# An antibody Fv against a bacterial DUF4242 domain-containing protein

Target sequence: MKNFMVTHTLKSDEAMDAPFQALETMSEADIRGAMKNEKASFQMQWNAGKADKVMFCWWKAESPEAIVETLGDMAQLFDNDIREMPNVYDFKD

Starting Fv sequence: VH: EVQLVQSGAEVKKPGSSVKVSCKASGYTNRFYATSWVRQAPGQGLEWMGEIFHLFDTTYYAQKFQGRVTITADESTSTAYMELSSLRSEDTAVYYCARRSLFEYALQYWGQGTLVTVSS VL: NFMLTQPHSVSESPGKTVTISCTRSSGSISSASVQWYQQRPGSAPTTVIYRGKNRASGVPDRFSGSIDSSSNSASLTISGLKTEDEADYYCQSKDYSRNVAVFGGGTKLTVL

Predicted starting complex, target first:
């Protein structure tokens, strides 16, 4: 498993409602299960709020293709920049 | 709960076209896909294509590329599948099915539409 | 493109356990995109397993799904077989690079 940073840029304002629709229609267990499989595992997301069309996501995955497969049709909502991050400098307290 | 109701059975001649409708009732929004799957007599399920309603984006199986057109009318909550240049091998039951954009599983299925292609 | 290969038929006695395999021909299989459907004669298919391992609503606990990455396959296992389980079973997966779905050839389950 390699570390990736995924920058998601939403394609439209209407596309912003899709993640909230997921929260309304999926159980917490299903949401968590949909973010992890044999080839990819979502770790963490940072965003500045709903009005900001950009999200930053840390994934552990075998490949960028594994991340896209895991996202499914949600990947179509974004312009996705997937970068492998082999170097990590941890300064957390 | 979503229910999918398809148009009635059709008998067609070789070389013609058929257009099958799939009307959704119940909860409707644009965060879903409608897929078309066919089954020839005694045969397995064969995925034909789908429409992703948010952007009206279509994807087709290579076998049907150029012969199938999938469309939707949001005002009537109806999807359509048109298959052209019909052959006897196209005799099948045609299903519409729906999935949310968050899942690959086809959770809701129409009743099926028998299309018979004969001279 | 890839294919999903299933046995044409399987049979087993009531109360026993059956496993139906689904082998992907190329590219790595992932539970993210693997589904299993049940179809009884004259009826539309219904979902049994989604995301490789999760039972659809109303599906008994005796149905389970699994992934074997080493053989590049998925399996549907039905324990405590009942005569009502007699049906055709299809696996399905998505070619994520082309956004197209692929069905397996189907497996006829006979409960004797």
């Amino acid at each position: 498993m390699k570390n990736f940073m995924v920058t998601h840029t939403l394609k439209s304002d209407e596309a912003m409602d899709a993640p909230f629709q997921a929260l309304e229609t999926m159980s917490e267990a299903d949401i968590r299960g949909a973010m992890k499989n044999e080839k990819a595992s979502f770790q963490m997301q940072w965003n500045a709020g709903k009005a900001d069309k950009v999200m930053f996501c840390w994934w552990k995955a075998e490949s960028p293709e594994a991340i896209v497969e895991t996202l499914g049709d949600m990947a179509q909502l974004f312009d996705n920049d997937i970068r492998e991050m082999p170097n990590v400098y941890d300064f957390k307290d | 709960e979503v229910q999918l109701v398809q148009s009635g059975a059709e008998v067609k001649k070789p070389g013609s076209s058929v257009k099958v409708s799939c009307k959704a009732s119940g909860y409707t929004n644009r965060f879903y896909a409608t897929s078309w799957v066919r089954q020839a007599p005694g045969q397995g399920l064969e995925w034909m294509g789908e429409i992703f309603h948010l952007f009206d984006t279509t994807y087709y199986a290579q076998k049907f590329q150029g012969r199938v057109t999938i469309t939707a009318d949001e005002s009537t909550s109806t999807a359509y599948m048109e298959l052209s240049s019909l052959r006897s091998e196209d005799t099948a039951v045609y299903y519409c099915a729906r999935r949310s954009l968050f899942e690959y599983a086809l959770q809701y299925w129409g009743q099926g539409t028998l299309v018979t292609v004969s001279s | 493109n890839f294919m999903l290969t299933q046995p044409h038929s399987v049979s087993e006695s009531p109360g026993k356990t059956v496993t139906i395999s689904c082998t992907r021909s190329s590219g790595s299989i992932s539970s993210a995109s693997v589904q299993w459907y049940q179809q009884r004669p004259g009826s539309a298919p219904t979902t049994v397993i989604y995301r490789g391992k999760n039972r659809a609503s109303g599906v008994p606990d005796r149905f389970s799904g699994s992934i074997d990455s080493s053989s590049n396959s998925a399996s549907l296992t039905i324990s405590g077989l009942k005569t009502e389980d007699e049906a055709d079973y299809y696996c399905q997966s998505k070619d994520y690079s082309r956004n197209v779905a692929v069905f397996g050839g189907g497996t006829k389950l006979t409960v004797l």

The site on this DUF4242 protein is largely helical. It combines acidic residues (Glu14, Asp30, Glu38, Glu69, Asp73) with nonpolar ones (Ala18, Ala22, Met26, Met74, Leu77). All structures and binding effects here are computed, not measured.

Antibody residues are marked HC (heavy chain) or LC (light chain) and numbered sequentially along each chain; unmarked residues belong to the target. Each candidate is built on, and compared with, the best design so far, called the reference.

## HC CDR3 and the light-chain contacts

HC Phe102 lies against Ala18, Gln21, Ala22, Met26 and Met74. Does HC p.Phe102Asp improve, impair or maintain binding?

It is predicted to maintain binding, and the reference stays. Aspartate only grazes Met74, but contacts appear elsewhere, including HC Leu54 with Ala15 and HC Phe55 with Lys11. These may offset the missing ring.

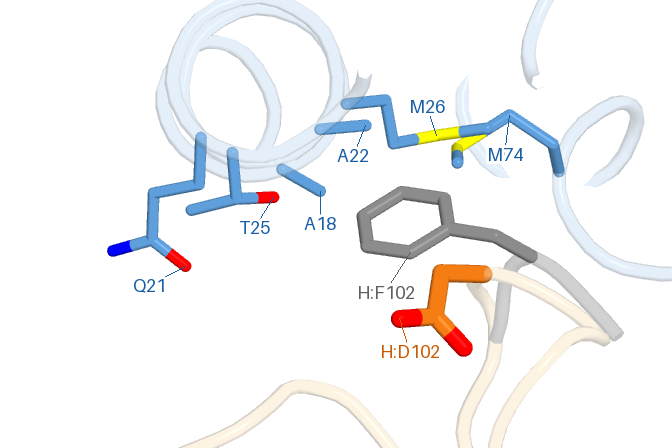
HC p.Phe102Asp beside Ala18, Gln21, Met26 and Met74, with the old side chain gray, the new one orange and target residues blue. Here and below, any dashes link polar atoms that lie close in one sampled model; the description keeps to bonds found in a majority of the models.

LC Tyr50, a framework residue, touches Asp30 and hydrogen-bonds to it. Would LC p.Tyr50Leu hurt binding?

Yes, it is predicted to hurt. Leucine makes no lasting target contact, probably because it is shorter and has no hydroxyl to offer the carboxylate.

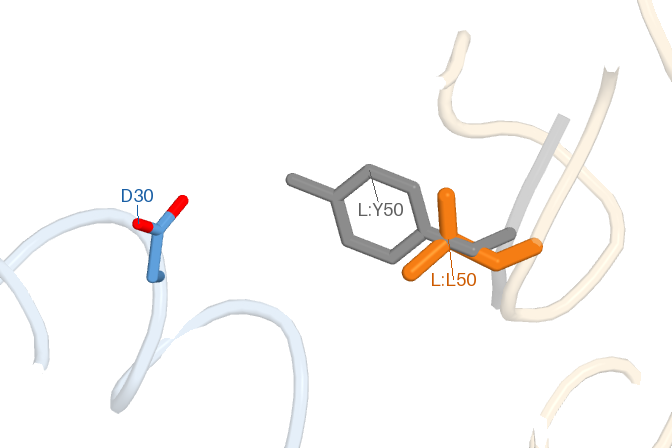
LC p.Tyr50Leu beside Asp30.

HC Leu101 rests on Met74, while LC Ala32 just brushes Asn37, Glu69 and Thr70. Is HC p.Leu101Ile + LC p.Ala32Ser a downgrade?

No, it is a predicted upgrade and becomes the reference. HC Ile101 meets Leu77, LC Ser32 hydrogen-bonds to Asn37, and nearby LC Ser30 gains a hydrogen bond to Glu69. A small hydroxyl plausibly suits this polar patch, though this candidate alone cannot separate the two mutations.

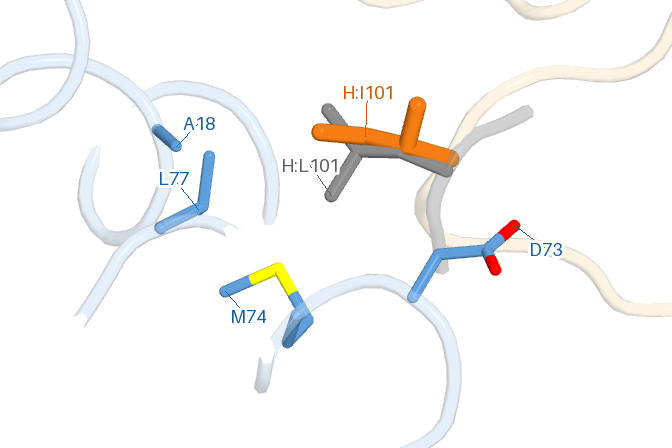
HC p.Leu101Ile beside Ala18, Asp73, Met74 and Leu77.

LC Lys94 forms a salt bridge with Asp73. LC p.Lys94Tyr: keep or toss?

Toss; predicted binding is far worse, and the antibody cannot be placed reliably on the target. A bulky, neutral ring presumably cannot replace the charge pairing.

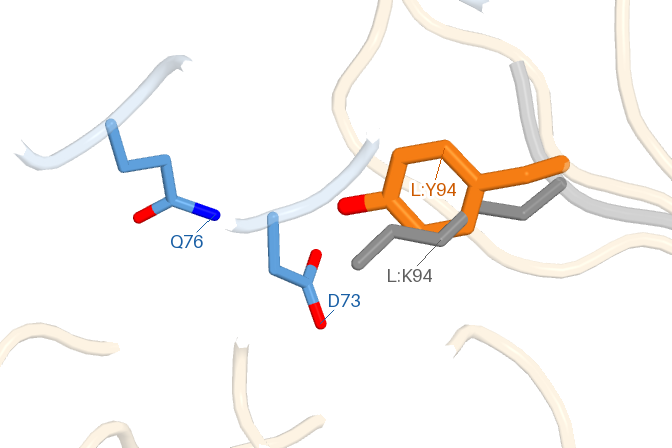
LC p.Lys94Tyr overlaid on the reference pose, near Asp73 and Gln76.

LC Ser32 hydrogen-bonds to Asn37. Would LC p.Ser32Thr loosen the antibody's grip?

Yes, its modelled grip loosens sharply, leaving no trustworthy bound arrangement. Threonine retains the hydroxyl, so its extra methyl group may crowd a tight space.

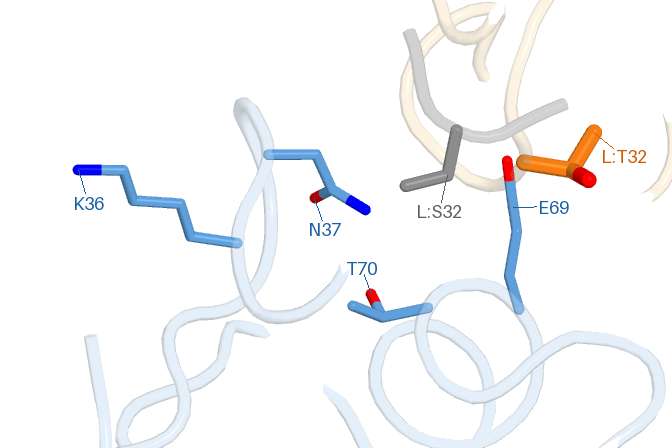
LC p.Ser32Thr overlaid on the reference pose, near Lys36, Asn37, Glu69 and Thr70.

## Around Glu14, Asp73 and Leu77

HC Arg30 forms a salt bridge with Glu14, as LC Lys94 does with Asp73. Does HC p.Arg30Asp + LC p.Lys94Ser improve, impair or maintain binding?

It is expected to impair binding severely, and no dependable complex emerges. Removing two positive charges and adding a negative one probably suits this acidic surface poorly, although each mutation's share is unknown.

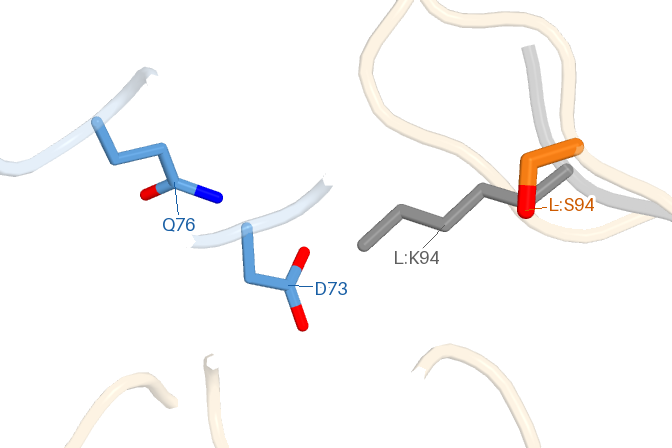
LC p.Lys94Ser overlaid on the reference pose, near Asp73 and Gln76.

HC Arg99 also pairs with Asp73. Should HC p.Arg99Lys be considered a downgrade?

No, it is a computed upgrade and the new reference. Lysine preserves the salt bridge, HC Ile101 gains a backbone-to-backbone hydrogen bond with Met74, and HC Phe31 reaches Leu77 while HC Phe55 leaves it. The smaller charged group may let the loop settle more snugly.

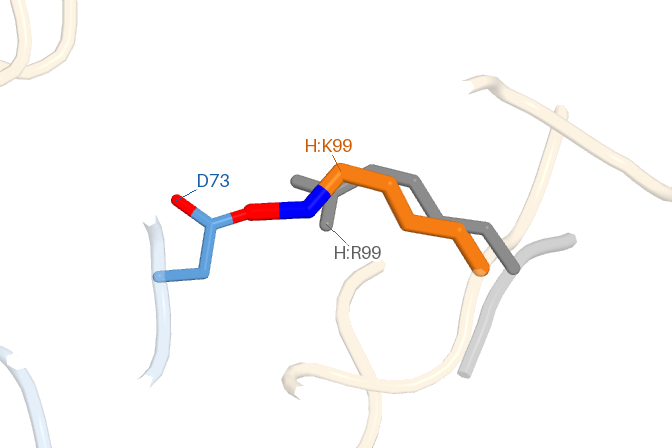
HC p.Arg99Lys beside Asp73.

HC Ile101 now touches Asp73 and Leu77, besides its backbone bond to Met74. HC p.Ile101Leu: keep or toss?

Either; predicted binding is about the same, and the reference retains isoleucine. Leucine makes the same contacts, which suggests that LC Ser32 drove the earlier paired gain, although the surroundings have since changed.

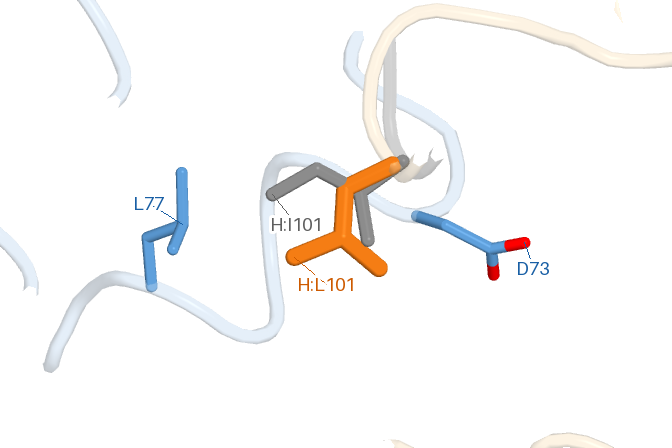
HC p.Ile101Leu beside Asp73 and Leu77.

## The CDR1 loops

HC Phe31 sits against Ala15, Asp17, Ala18, Gln21 and Leu77. Would the antibody lose grip with HC p.Phe31Lys?

Yes, a large loss is expected, with the bound position left uncertain. Despite nearby acids, a flexible, charged chain seems a poor substitute for a ring covering alanines and leucine.

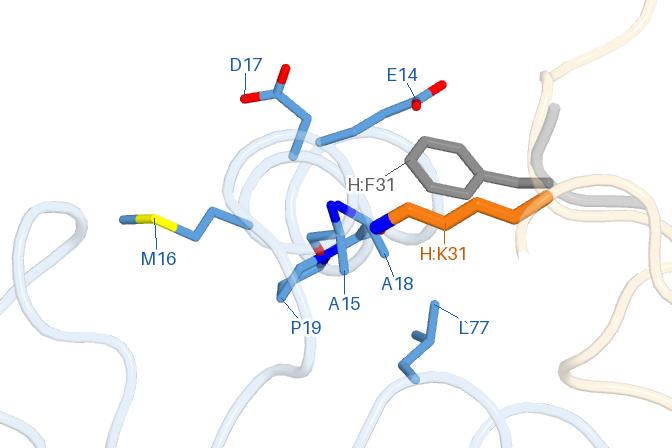
HC p.Phe31Lys overlaid on the reference pose, near Ala15, Asp17, Ala18 and Leu77.

HC Phe31 covers that same patch, while LC Ser30 hydrogen-bonds to Asn37 and Glu69 and touches Lys39. Does HC p.Phe31Arg + LC p.Ser30Asp improve, impair or maintain binding?

The pair is predicted to impair binding. HC Arg31 hydrogen-bonds to Gln21 and the Glu14 backbone but keeps its packing only with Ala18. LC Asp30 gains a salt bridge to Lys39 yet sits near the negative Glu69. Lost packing and charge repulsion may together outweigh the new bonds.

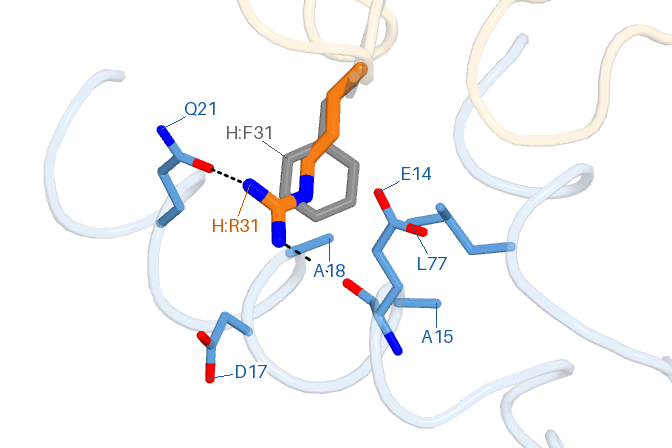
HC p.Phe31Arg beside Glu14, Ala18, Gln21 and Leu77.

## The CDR3 aromatics and surrounding loops

HC Phe55 touches Lys11 and Ser12, and LC Tyr96 spans Val68, Glu69 and Gly72. Is HC p.Phe55Asn + LC p.Tyr96Val a downgrade?

Yes, a steep one in the prediction, which settles on no clear binding geometry. Both mutations remove a broad aromatic surface, and either or both could be responsible.

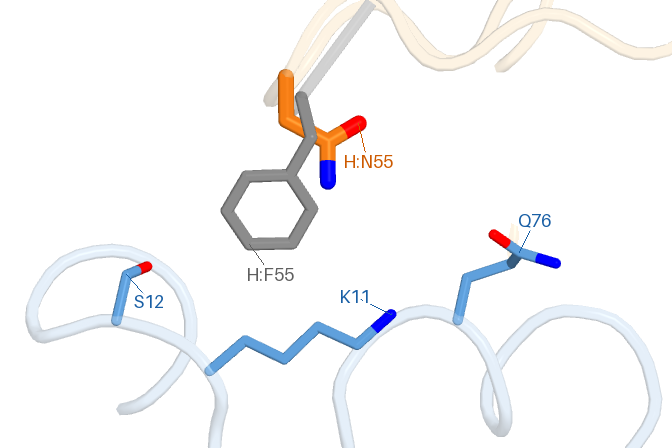
HC p.Phe55Asn overlaid on the reference pose, near Lys11, Ser12 and Gln76.

LC p.Tyr96Ala changes only the residue over Val68, Glu69 and Gly72: keep or toss?

Toss; computed binding worsens. Alanine reaches only Glu69, and new hydrogen bonds from HC Tyr104 to the target backbone apparently fail to compensate. Because Gly72 has no side chain, it may leave a flat spot suited to a ring.

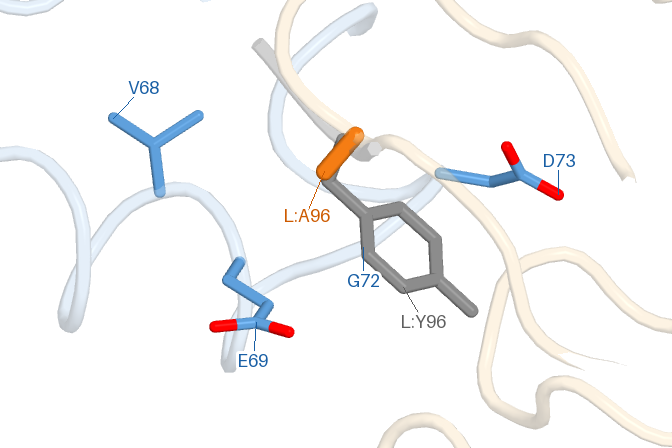
LC p.Tyr96Ala beside Val68, Glu69, Gly72 and Asp73.

Would LC p.Tyr96Thr, replacing the same ring over those three residues, loosen the grip?

Yes, the predicted grip loosens greatly. Threonine likewise touches only Glu69, consistent with a need for broader coverage. The contacts do not clearly explain why it costs more than alanine.

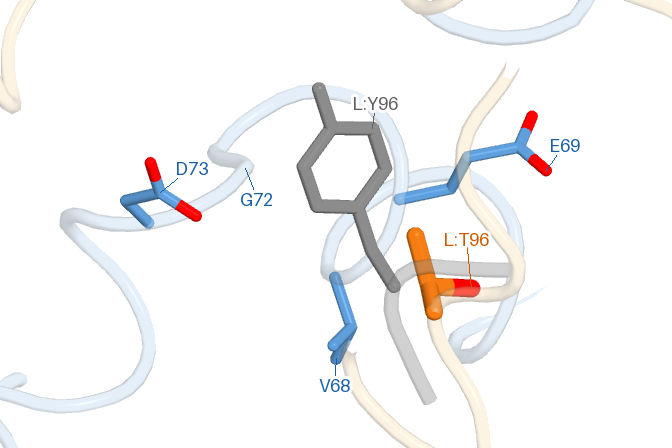
LC p.Tyr96Thr beside Val68, Glu69, Gly72 and Asp73.

HC Phe102 still contacts Ala18, Gln21, Ala22, Met26 and Met74. Does HC p.Phe102Trp improve, impair or maintain binding?

Binding is predicted to improve, and this candidate becomes the reference. Tryptophan keeps all those partners except Ala18 and hydrogen-bonds to Thr25, while HC Ile101 gains packing against Met74. Since aspartate is tolerated here in the starting design, a ring seems optional, but one that also donates a hydrogen bond may add something.

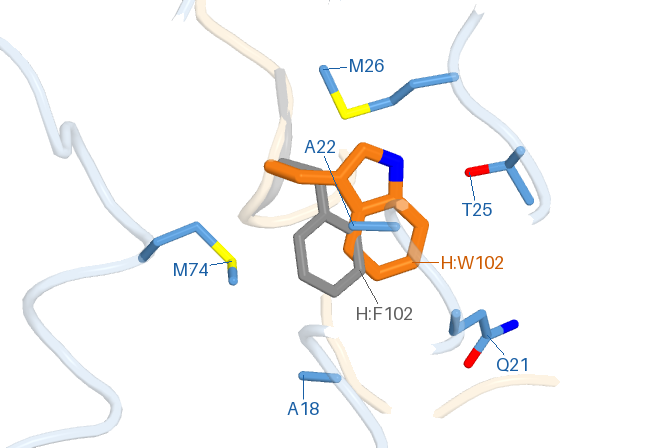
HC p.Phe102Trp beside Gln21, Ala22, Thr25, Met26 and Met74.

LC Ser30 touches Asn37 and Lys39 and hydrogen-bonds to Glu69; LC Tyr96 covers Val68, Glu69 and Gly72. Would LC p.Ser30Arg + LC p.Tyr96Met hurt binding?

Yes, it is predicted to hurt badly, with no reliable complex to inspect. Arginine might crowd or repel Lys39, and methionine lacks a flat ring, but neither effect is isolated.

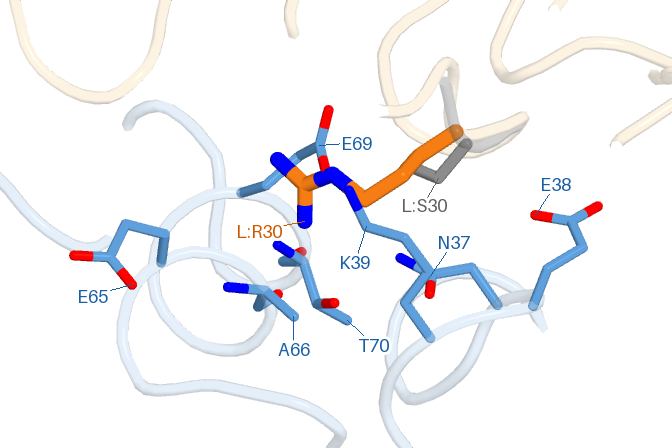
LC p.Ser30Arg overlaid on the reference pose, near Asn37, Glu38, Lys39 and Glu69.

LC p.Tyr96Lys puts a positive charge where the ring meets Val68, Glu69 and Gly72. Is it a downgrade?

Yes, a large computed downgrade, and the antibody's placement becomes uncertain. Any attraction to Glu69 apparently cannot replace the tyrosine's packing, in line with the other substitutions here.

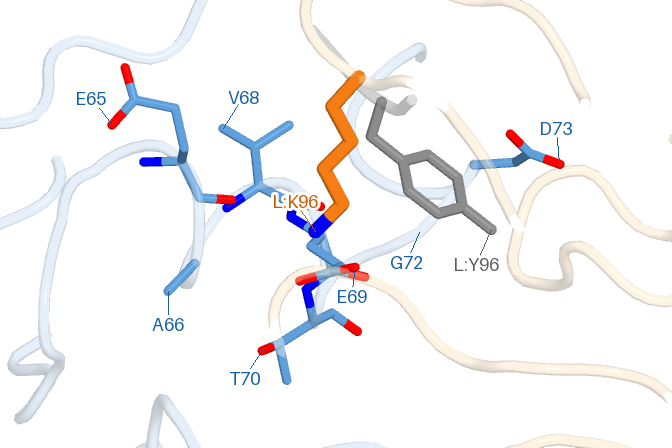
LC p.Tyr96Lys overlaid on the reference pose, near Val68, Glu69, Gly72 and Asp73.

## The whole interface

The best design carries HC p.Arg99Lys + HC p.Leu101Ile + HC p.Phe102Trp + LC p.Ala32Ser. It is predicted to bind far better than the start, with a confidently modelled interface.

Its sequence: VH: EVQLVQSGAEVKKPGSSVKVSCKASGYTNRFYATSWVRQAPGQGLEWMGEIFHLFDTTYYAQKFQGRVTITADESTSTAYMELSSLRSEDTAVYYCARKSIWEYALQYWGQGTLVTVSS VL: NFMLTQPHSVSESPGKTVTISCTRSSGSISSSSVQWYQQRPGSAPTTVIYRGKNRASGVPDRFSGSIDSSSNSASLTISGLKTEDEADYYCQSKDYSRNVAVFGGGTKLTVL

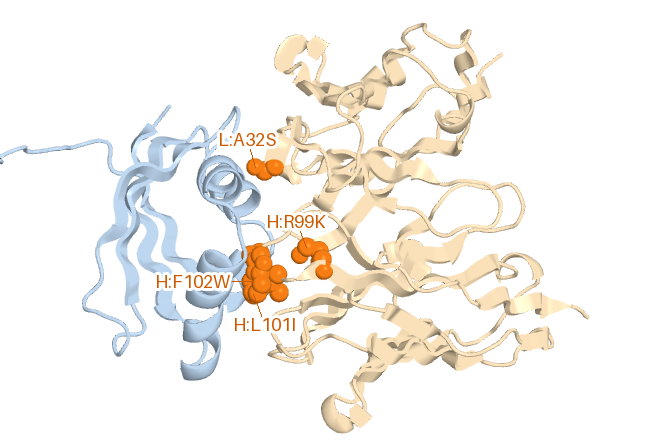
The final complex, with the target pale blue, the antibody pale orange and side chains that differ from the start as orange spheres.

The predictions favor lysines at HC 99 and LC 94, both paired with Asp73. They favor aromatic packing from HC Phe31 around Ala18 and from LC Tyr96 over Gly72, along with tryptophan at HC 102, within reach of Thr25. Hydroxyls suit two polar spots: a small serine at LC 32 for Asn37 and a tyrosine at LC 50 for Asp30. At HC 101, isoleucine and leucine serve about equally.

HC Arg30, HC Phe55 and LC Ser30 are reasonable to retain, though the evidence comes only from paired mutations. The predictions disfavor removing the charge at LC 94, branching at LC 32, shortening LC Tyr50 to leucine, and giving up the ring at HC 31 or LC 96, even for a positive charge beside the target's acids.